# An antibody Fv against a DUF6916 family protein

The surface covered by this antibody Fv belongs to a DUF6916 family protein from Pokkaliibacter, of which the sequence shown may be a single domain. It spans the N-terminal segment, a short helical stretch, a loop from later in the chain and the edge of the neighbouring strands. Nonpolar side chains lie here alongside exposed charges and free backbone groups.

Target sequence: MTIPVDLSIVSHEDFHKVLGNTFVVENTGIECTLTSVSARKPHPDLPRTPFSLTFTSNSKAILPQGTYHLINPDLPDLSIFIVPIKEEQTGIVYQAVFN

Starting Fv: VH: EVQLVESGGGLVQPGGSLKLSCAASGFTISFDIMHWVRQASGKGLEWVGRIILIFGRIATAYAASMRGRLTISRDDSKNTAFLQMNSLKSDDTAMYYCVIDDISKPEQWGQGTLVTVSS VL: DIVMTQSPLSLSVTPGEPASISCRSSQSLLRSDGDNNLEWYLQKPGQSPQPLIYLASKRSSGVPDRFSGSGSGTDFTLKIIRVEAEDAGTYYCMQVFQLPLTFGQGTRLEIK

Predicted structure:
């Protein structure tokens, strides 16, 4: 049994390590690529630097917003809430926000 | 300044085992992503495997030809990574390099450690 | 696995003349952010490989500006404007687009 990554301890710096990597969205047949990592300014009242991610799929099929397992066999398993935010020529851009 | 020092190479008989070390030193070292690459004498370069620290976890990946015979591990208290090699064959004879992969800079290579597998 | 093919495999150049080395990948190395995950290395006799170019076209620190990288997608080129004696060695391209990382066969550069 694989313990999911604890999203409360992840940082934008970890995601920078895998910028451009491709993930299979489990049970969907869709692949997506981590295409951006955007950090905001630190704030003393926040437990971590807020950041957002975009994942861009290679399919025009639109996943409804929700939590998905993102699988790369060379990385730990991720379970991330994503929201479709725009359509591009060959796929859909999804956003994940971390406060 | 960053220095990578491989060690643990040497002469071993076929079927034997060796544990290679790659020690990183320096005040601001990023050791999160490290590869092992090998080169047989007079031959090209071949990727062996990688260890990564990400999301508070360790993950490894290995070349298909080496899978089942290798284990890459790390000891963060020593800034050292290891390559455990088992069931060695004569065609495993090569110079073994460790390579630190920093996403914002070109990879840094060590000087290599020689493994010779001979009867 | 991504196959990397270099040409020529051997090159003999008069000092001061240009040199050009080609690298072709079996699939695109172009990321969605516009960067190409291709690197060039020089291995001098008796030494470990030294970085020359990363992201297909960026020179590594300390690399003379007579070295330049170009190309995108599947076709890449390393050029040396005026070859010097110290440039002798074997040049490798490497893709860092996906695991396993793979290298070209190498191009041996000799100085006449």

All structures and binding outcomes described here are computed by structure prediction, and none is measured. Binder residues carry the prefix H: for the heavy chain or L: for the light chain, and are numbered sequentially along each chain rather than by an antibody scheme. Residues without a prefix belong to the target.

In the starting model, CDR-H2 reaches the target's N-terminal segment, the helix around Asp14 and the loop from Asp74 to Pro76. CDR-H1 and CDR-H3 meet at Lys17, while the light chain touches Thr35 and Asp74. Each variant is built from and compared with the parent sequence, meaning the best design up to that point.

## L:S32M

With L:S32M in place, the binder is predicted to outperform the parent sequence. L:Ser32, in CDR-L1, rests against Thr35 on a target strand. Methionine keeps that contact and extends to Thr56. Each threonine offers a methyl group, so the gain plausibly comes from a longer, flexible side chain covering nonpolar surface beyond the reach of serine. The mutation is carried forward.

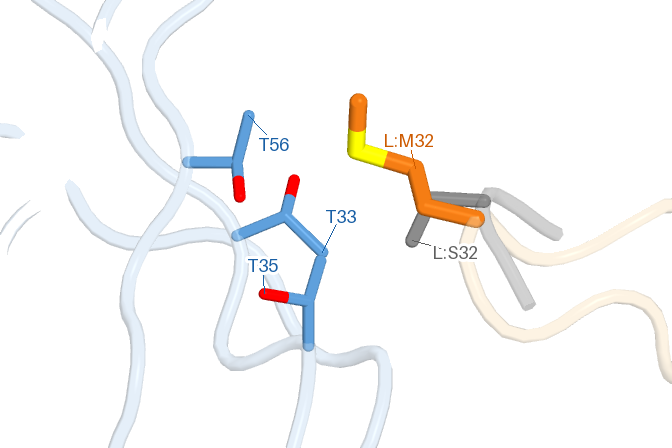
L:S32M is shown near Thr33, Thr35 and Thr56, with the old side chain in gray, the new one in orange and target residues in blue. Here and below, any dashes link polar atoms that lie close in one sampled model; the text goes by what most predictions agree on, which may be fewer bonds.

## H:I54R and L:M32Y

Together, H:I54R and L:M32Y lower the predicted affinity sharply. In the parent, H:Ile54 of CDR-H2 sits among Asp14, Lys17, Val18 and Pro76, and L:Met32 lies across Thr35 and Thr56. The variant cannot be placed reliably on the target, so its new contacts are unknown. Arginine would bring a positive charge close to Lys17 and into a partly nonpolar site, while tyrosine would replace a pliable chain with a rigid ring. Either could be responsible, and neither is kept.

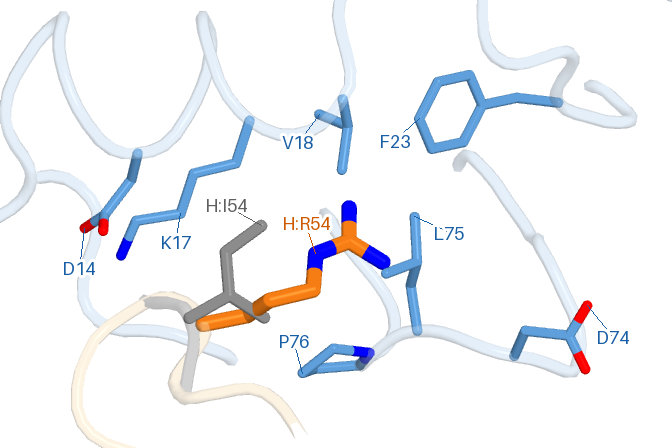
H:I54R is shown near Asp14, Lys17, Val18 and Pro76, with the variant laid onto the parent's pose.

## H:D32N

With H:D32N applied, binding is expected to be greatly reduced. H:Asp32, in CDR-H1, lies against Lys17 and forms a salt bridge with it. Asparagine has almost the same size and shape but no charge, and with it the model finds no dependable binding arrangement. So close a substitution suggests that the negative charge itself matters. The aspartate stays.

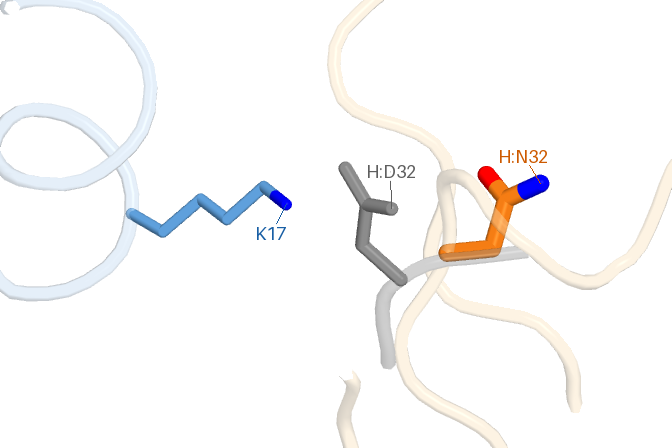
H:D32N is shown beside Lys17.

## H:A59Y

Carrying H:A59Y, the binder is predicted to engage the target far less readily. H:Ala59, in CDR-H2, touches Leu75 and Pro76 in the parent, whereas the variant's position on the target is uncertain. A side chain as short as a methyl group makes contact only where two surfaces come close. A tyrosine ring probably has no room there, and alanine is retained.

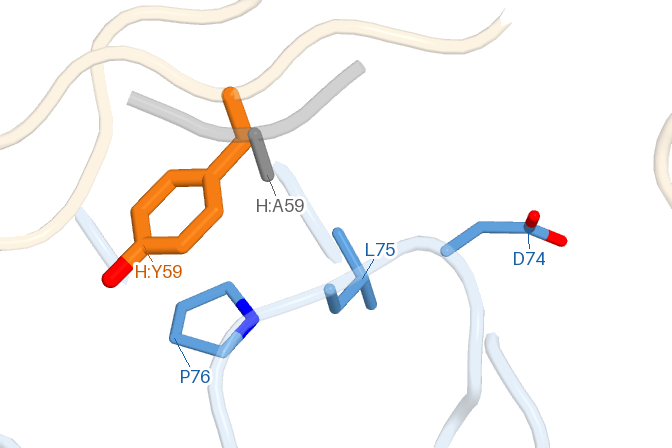
H:A59Y is shown beside Asp74, Leu75 and Pro76.

## H:F55W and L:D33V

The variant with H:F55W and L:D33V binds much worse, according to the prediction. H:Phe55, in CDR-H2, nestles among Val5, Val10, Asp14, Phe15, Pro76 and Leu78, and its backbone forms a hydrogen bond with Asp14. L:Asp33, in CDR-L1, only grazes Leu19 and Thr35. No trustworthy complex emerges for the pair. The larger tryptophan may overfill the pocket, but valine also removes a charge and could disturb CDR-L1, so the cause remains open. Both mutations are dropped.

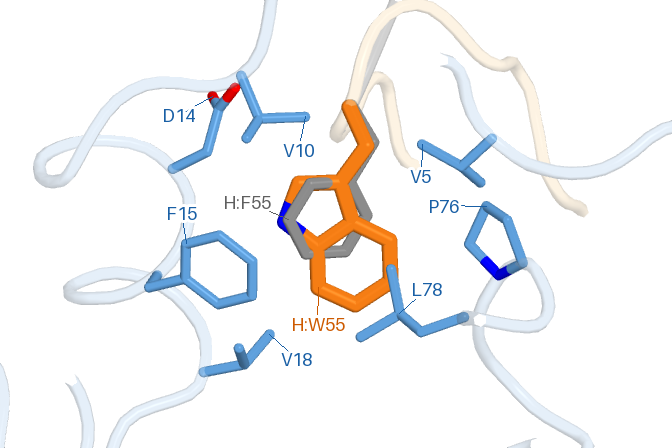
H:F55W is shown among Val5, Val10, Asp14, Phe15, Pro76 and Leu78.

## H:F55D

H:F55D makes the modelled binding far weaker, and leaves no well-defined complex. Aspartate is too short to cover the valines, proline and leucine that surround the phenylalanine ring. It would also bury a negative charge in a largely hydrophobic pocket next to the acidic Asp14. Poor filling and the cost of stripping water from a carboxylate are both likely contributors. The parent keeps H:Phe55.

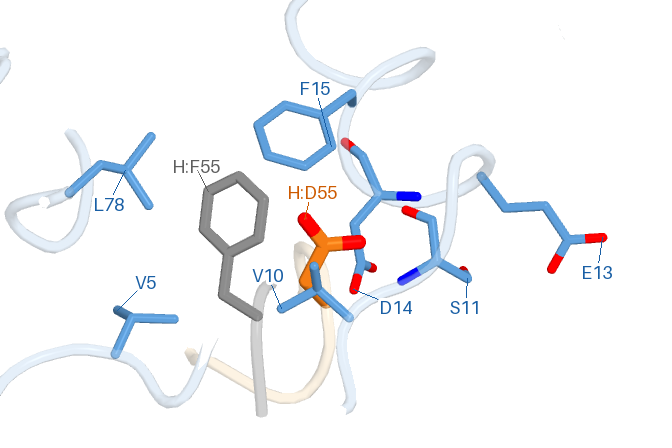
H:F55D is shown near Val5, Val10, Asp14, Phe15 and Leu78, with the variant laid onto the parent's pose.

## H:L53M and H:I54E

With H:L53M and H:I54E in place, the binder is predicted to fall far behind the parent sequence. H:Leu53 forms a backbone hydrogen bond with Lys17, and its CDR-H2 neighbour H:Ile54 contacts Asp14, Lys17, Val18 and Pro76. The variant does not settle convincingly on the target. Glutamate might seem a partner for Lys17, but it would also face Asp14 and offer little to the nonpolar Val18 and Pro76. Methionine is the milder change chemically, although its effect cannot be separated here. Neither is adopted.

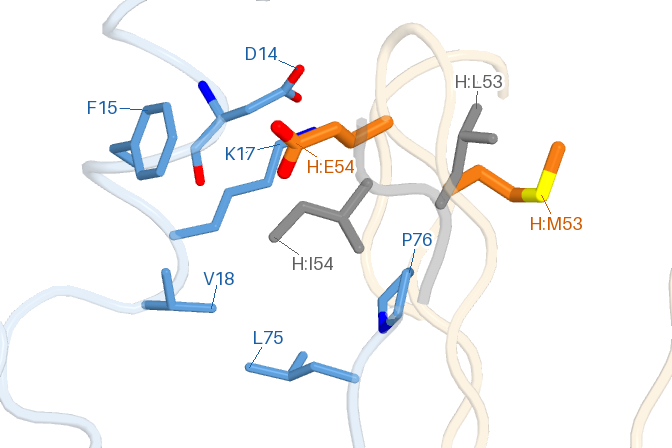
H:I54E and H:L53M are shown near Asp14, Lys17, Val18 and Pro76, with the variant laid onto the parent's pose.

## H:L53T

On its own, H:L53T lowers the computed affinity greatly, and the binding mode becomes uncertain. The contacts do not explain this, since H:Leu53 bonds to Lys17 through its backbone, which threonine also has. One possibility is that the leucine side chain helps shape CDR-H2 and so positions H:Ile54 and H:Phe55. Leucine remains in the parent.

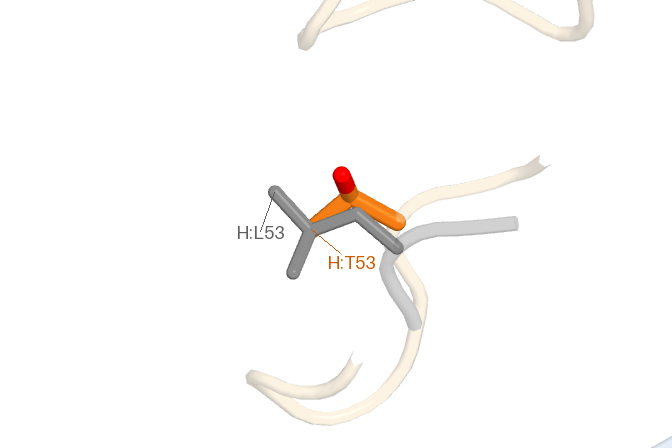
H:L53T is shown with no target residue close enough to be drawn.

## H:F55H

With H:F55H applied, predicted binding is severely reduced, and no reliable orientation is found. Histidine preserves a flat aromatic ring, but one that is smaller and carries polar nitrogens. Val5, Val10, Phe15 and Leu78 have no side-chain groups with which to satisfy them. Taken with the aspartate variant, this suggests that the pocket needs nonpolar bulk and that aromaticity alone is not enough. The mutation is discarded.

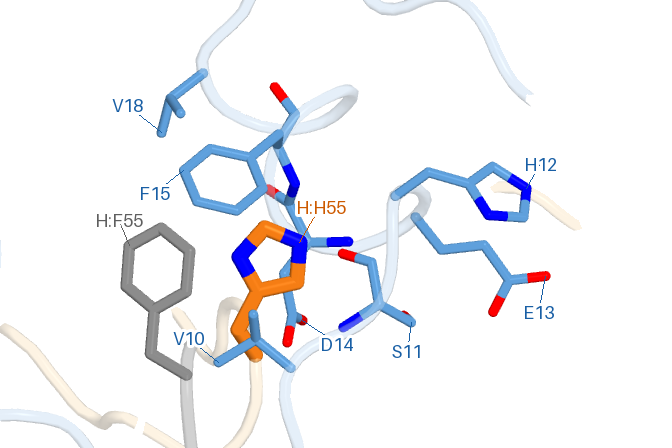
H:F55H is shown near Val10, Asp14, Phe15 and Val18, with the variant laid onto the parent's pose.

## H:R50Q

Bearing H:R50Q, the binder is expected to bind the target much less readily. H:Arg50, in CDR-H2, donates a hydrogen bond to the backbone of Asp74, whereas the variant gives no credible bound structure. Glutamine can also donate hydrogen bonds, but it is shorter and neutral. It may fail to reach the backbone, and it gives up any attraction to the acidic side chain. Arginine is retained.

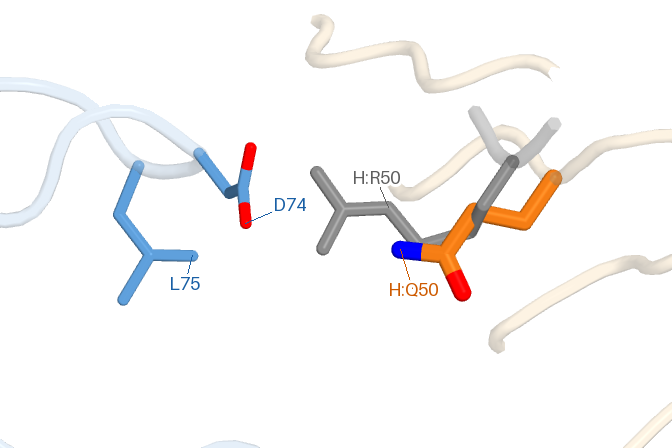
H:R50Q is shown beside Asp74 and Leu75.

## H:I54K

The H:I54K variant binds far worse in the prediction, with no clear placement on the target. Here position 54 changes alone. Lysine trades the compact, branched hydrocarbon that meets Val18 and Pro76 for a flexible chain whose charge could repel Lys17. Arginine and glutamate appeared in similarly poor variants, though each with a second mutation. All three results fit a site that prefers a nonpolar residue to either charge, and H:Ile54 stays.

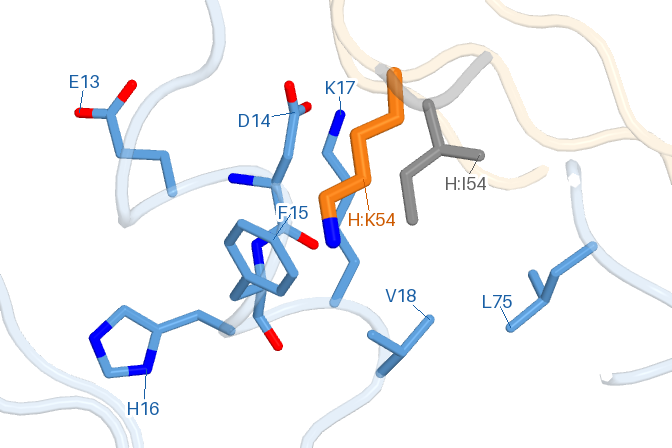
H:I54K is shown near Asp14, Lys17, Val18 and Leu75, with the variant laid onto the parent's pose.

## H:I33Y and H:F55L

H:I33Y and H:F55L together make the predicted binding much weaker. In the parent, H:Ile33 of CDR-H1 leans on Lys17 and H:Phe55 occupies the hydrophobic pocket. The variant's contacts cannot be assigned with confidence. Leucine is suitably nonpolar but may underfill the pocket, while tyrosine may crowd Lys17 beside its salt bridge. The pair does not show which matters more, and both are set aside.

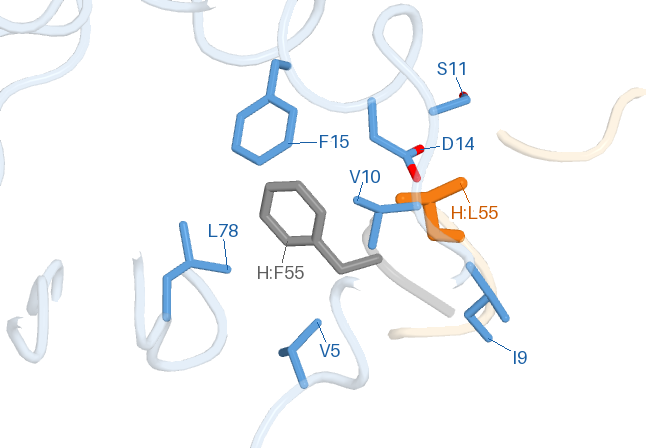
H:F55L is shown near Val5, Val10, Phe15 and Leu78, with the variant laid onto the parent's pose.

## H:I103K

With H:I103K in place, the binder is predicted to outperform the parent sequence by a wide margin. H:Ile103, in CDR-H3, contacts His16 and Lys17, whereas lysine keeps only the contact with Lys17. The contacts therefore do not account for the gain. Lysine may be better suited than isoleucine to this polar part of the helix, and the nearby Glu13 could attract it, although no salt bridge is seen. The mutation joins L:S32M in the parent.

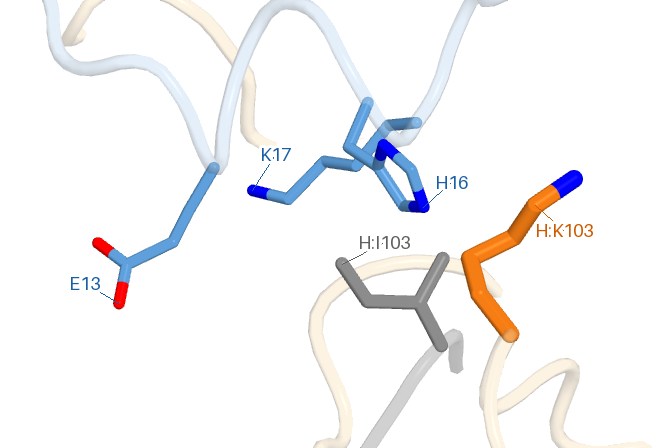
H:I103K is shown near Glu13, His16 and Lys17.

## H:I58T and L:F97L

In combination, H:I58T and L:F97L raise the predicted affinity. H:Ile58 lies in CDR-H2 and L:Phe97 in CDR-L3, and neither position makes lasting contact with the target before or after mutation. Threonine is more polar than isoleucine, and leucine is smaller than phenylalanine. The benefit may be indirect, perhaps through loop conformation, and it cannot be assigned to either mutation. Both are carried forward.

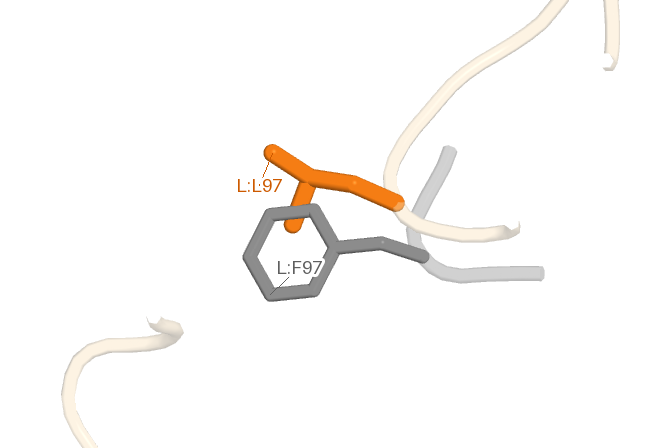
L:F97L is shown with no target residue close enough to be drawn.

## H:R57E and L:L99I

With H:R57E and L:L99I applied, binding is expected to stay about the same. H:Arg57, in CDR-H2, forms hydrogen bonds to the backbone of Ile3 and Pro4 and lies against Val5 and Pro76. Glutamate, which cannot donate such bonds, retains only the Pro76 contact. In CDR-L3, L:Ile99 touches Asp74 just as leucine does. The arginine's hold on the N-terminal segment thus appears dispensable, perhaps because such a segment is mobile, unless the isoleucine offsets its loss. The parent is unchanged.

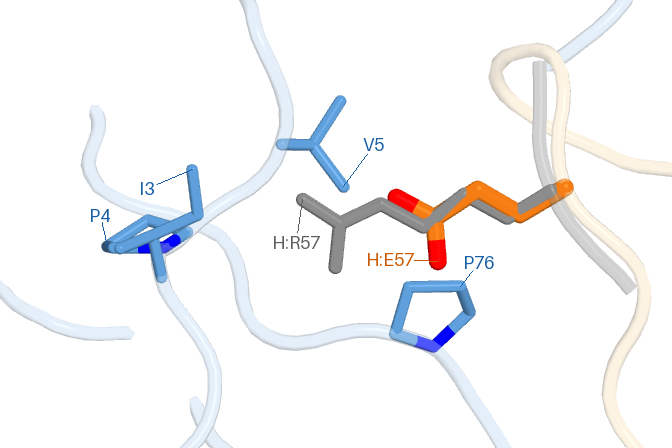
H:R57E is shown near Ile3, Pro4, Val5 and Pro76.

## H:F55Y and H:R57P

Carrying H:F55Y and H:R57P, the binder is predicted to bind far less readily, and its location on the target is poorly defined. Tyrosine adds a hydroxyl to the ring that sits among Val5, Val10, Phe15 and Leu78. Proline removes the arginine's hydrogen bonds to Ile3 and Pro4, but the glutamate variant lost those at no apparent cost. A buried hydroxyl, a CDR-H2 backbone distorted by proline, or both are likelier explanations. Neither mutation is kept.

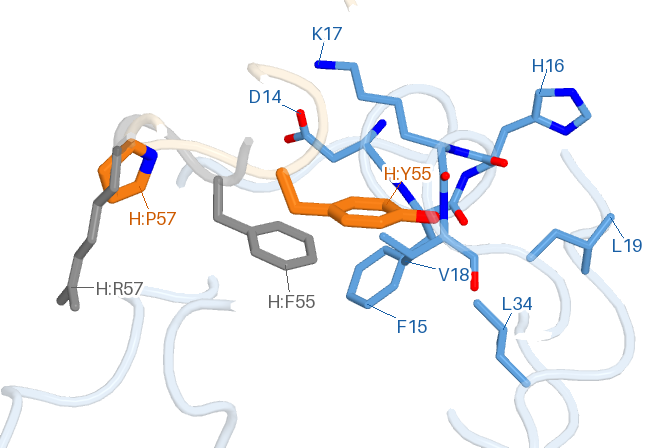
H:F55Y and H:R57P are shown near Asp14, Phe15, Lys17 and Val18, with the variant laid onto the parent's pose.

## The resulting design

The best design combines L:S32M, H:I103K, H:I58T and L:F97L. It is predicted to bind far better than the starting Fv, and its interface is modelled with confidence. The central contacts of the starting model persist, and the complex also shows H:Ile52 against Leu75 and L:Arg31 against Gly20.

Final Fv: VH: EVQLVESGGGLVQPGGSLKLSCAASGFTISFDIMHWVRQASGKGLEWVGRIILIFGRTATAYAASMRGRLTISRDDSKNTAFLQMNSLKSDDTAMYYCVIDDKSKPEQWGQGTLVTVSS VL: DIVMTQSPLSLSVTPGEPASISCRSSQSLLRMDGDNNLEWYLQKPGQSPQPLIYLASKRSSGVPDRFSGSGSGTDFTLKIIRVEAEDAGTYYCMQVLQLPLTFGQGTRLEIK

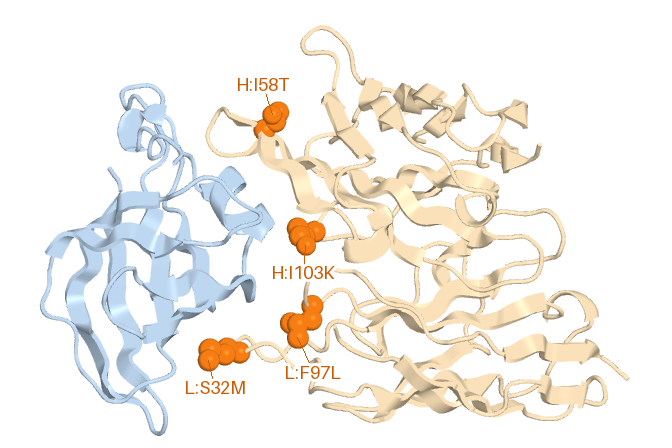
The whole final complex is shown with the target in pale blue, the binder in pale orange and the side chains that differ from the start as orange spheres.

## What this target wants from a binder

The predictions favor a hydrophobic CDR-H2 tip flanked by polar anchors. H:Phe55 fills the pocket lined by Val5, Val10, Phe15, Pro76 and Leu78, with the compact H:Ile54 beside it against Val18 and Pro76. The anchors are a negative charge at H:Asp32 for Lys17 and the long hydrogen-bond donor H:Arg50 for the Asp74 backbone. Leucine is preferred at H:53, and a small residue at H:59 against Leu75 and Pro76.

The predicted gains lie around this core: a flexible nonpolar methionine at L:32 over Thr35 and Thr56, lysine at H:103 beside the helix, and the noncontacting pair H:Thr58 and L:Leu97. H:57 and L:99 accept glutamate and isoleucine together without benefit.

The predictions argue against charge at H:54, polar or charged residues at H:55, bulk at H:59, threonine at H:53 and neutral amides in place of either anchor. Tryptophan, leucine and tyrosine at H:55 also appear in much poorer variants, but only alongside other mutations, so the case against each is less certain.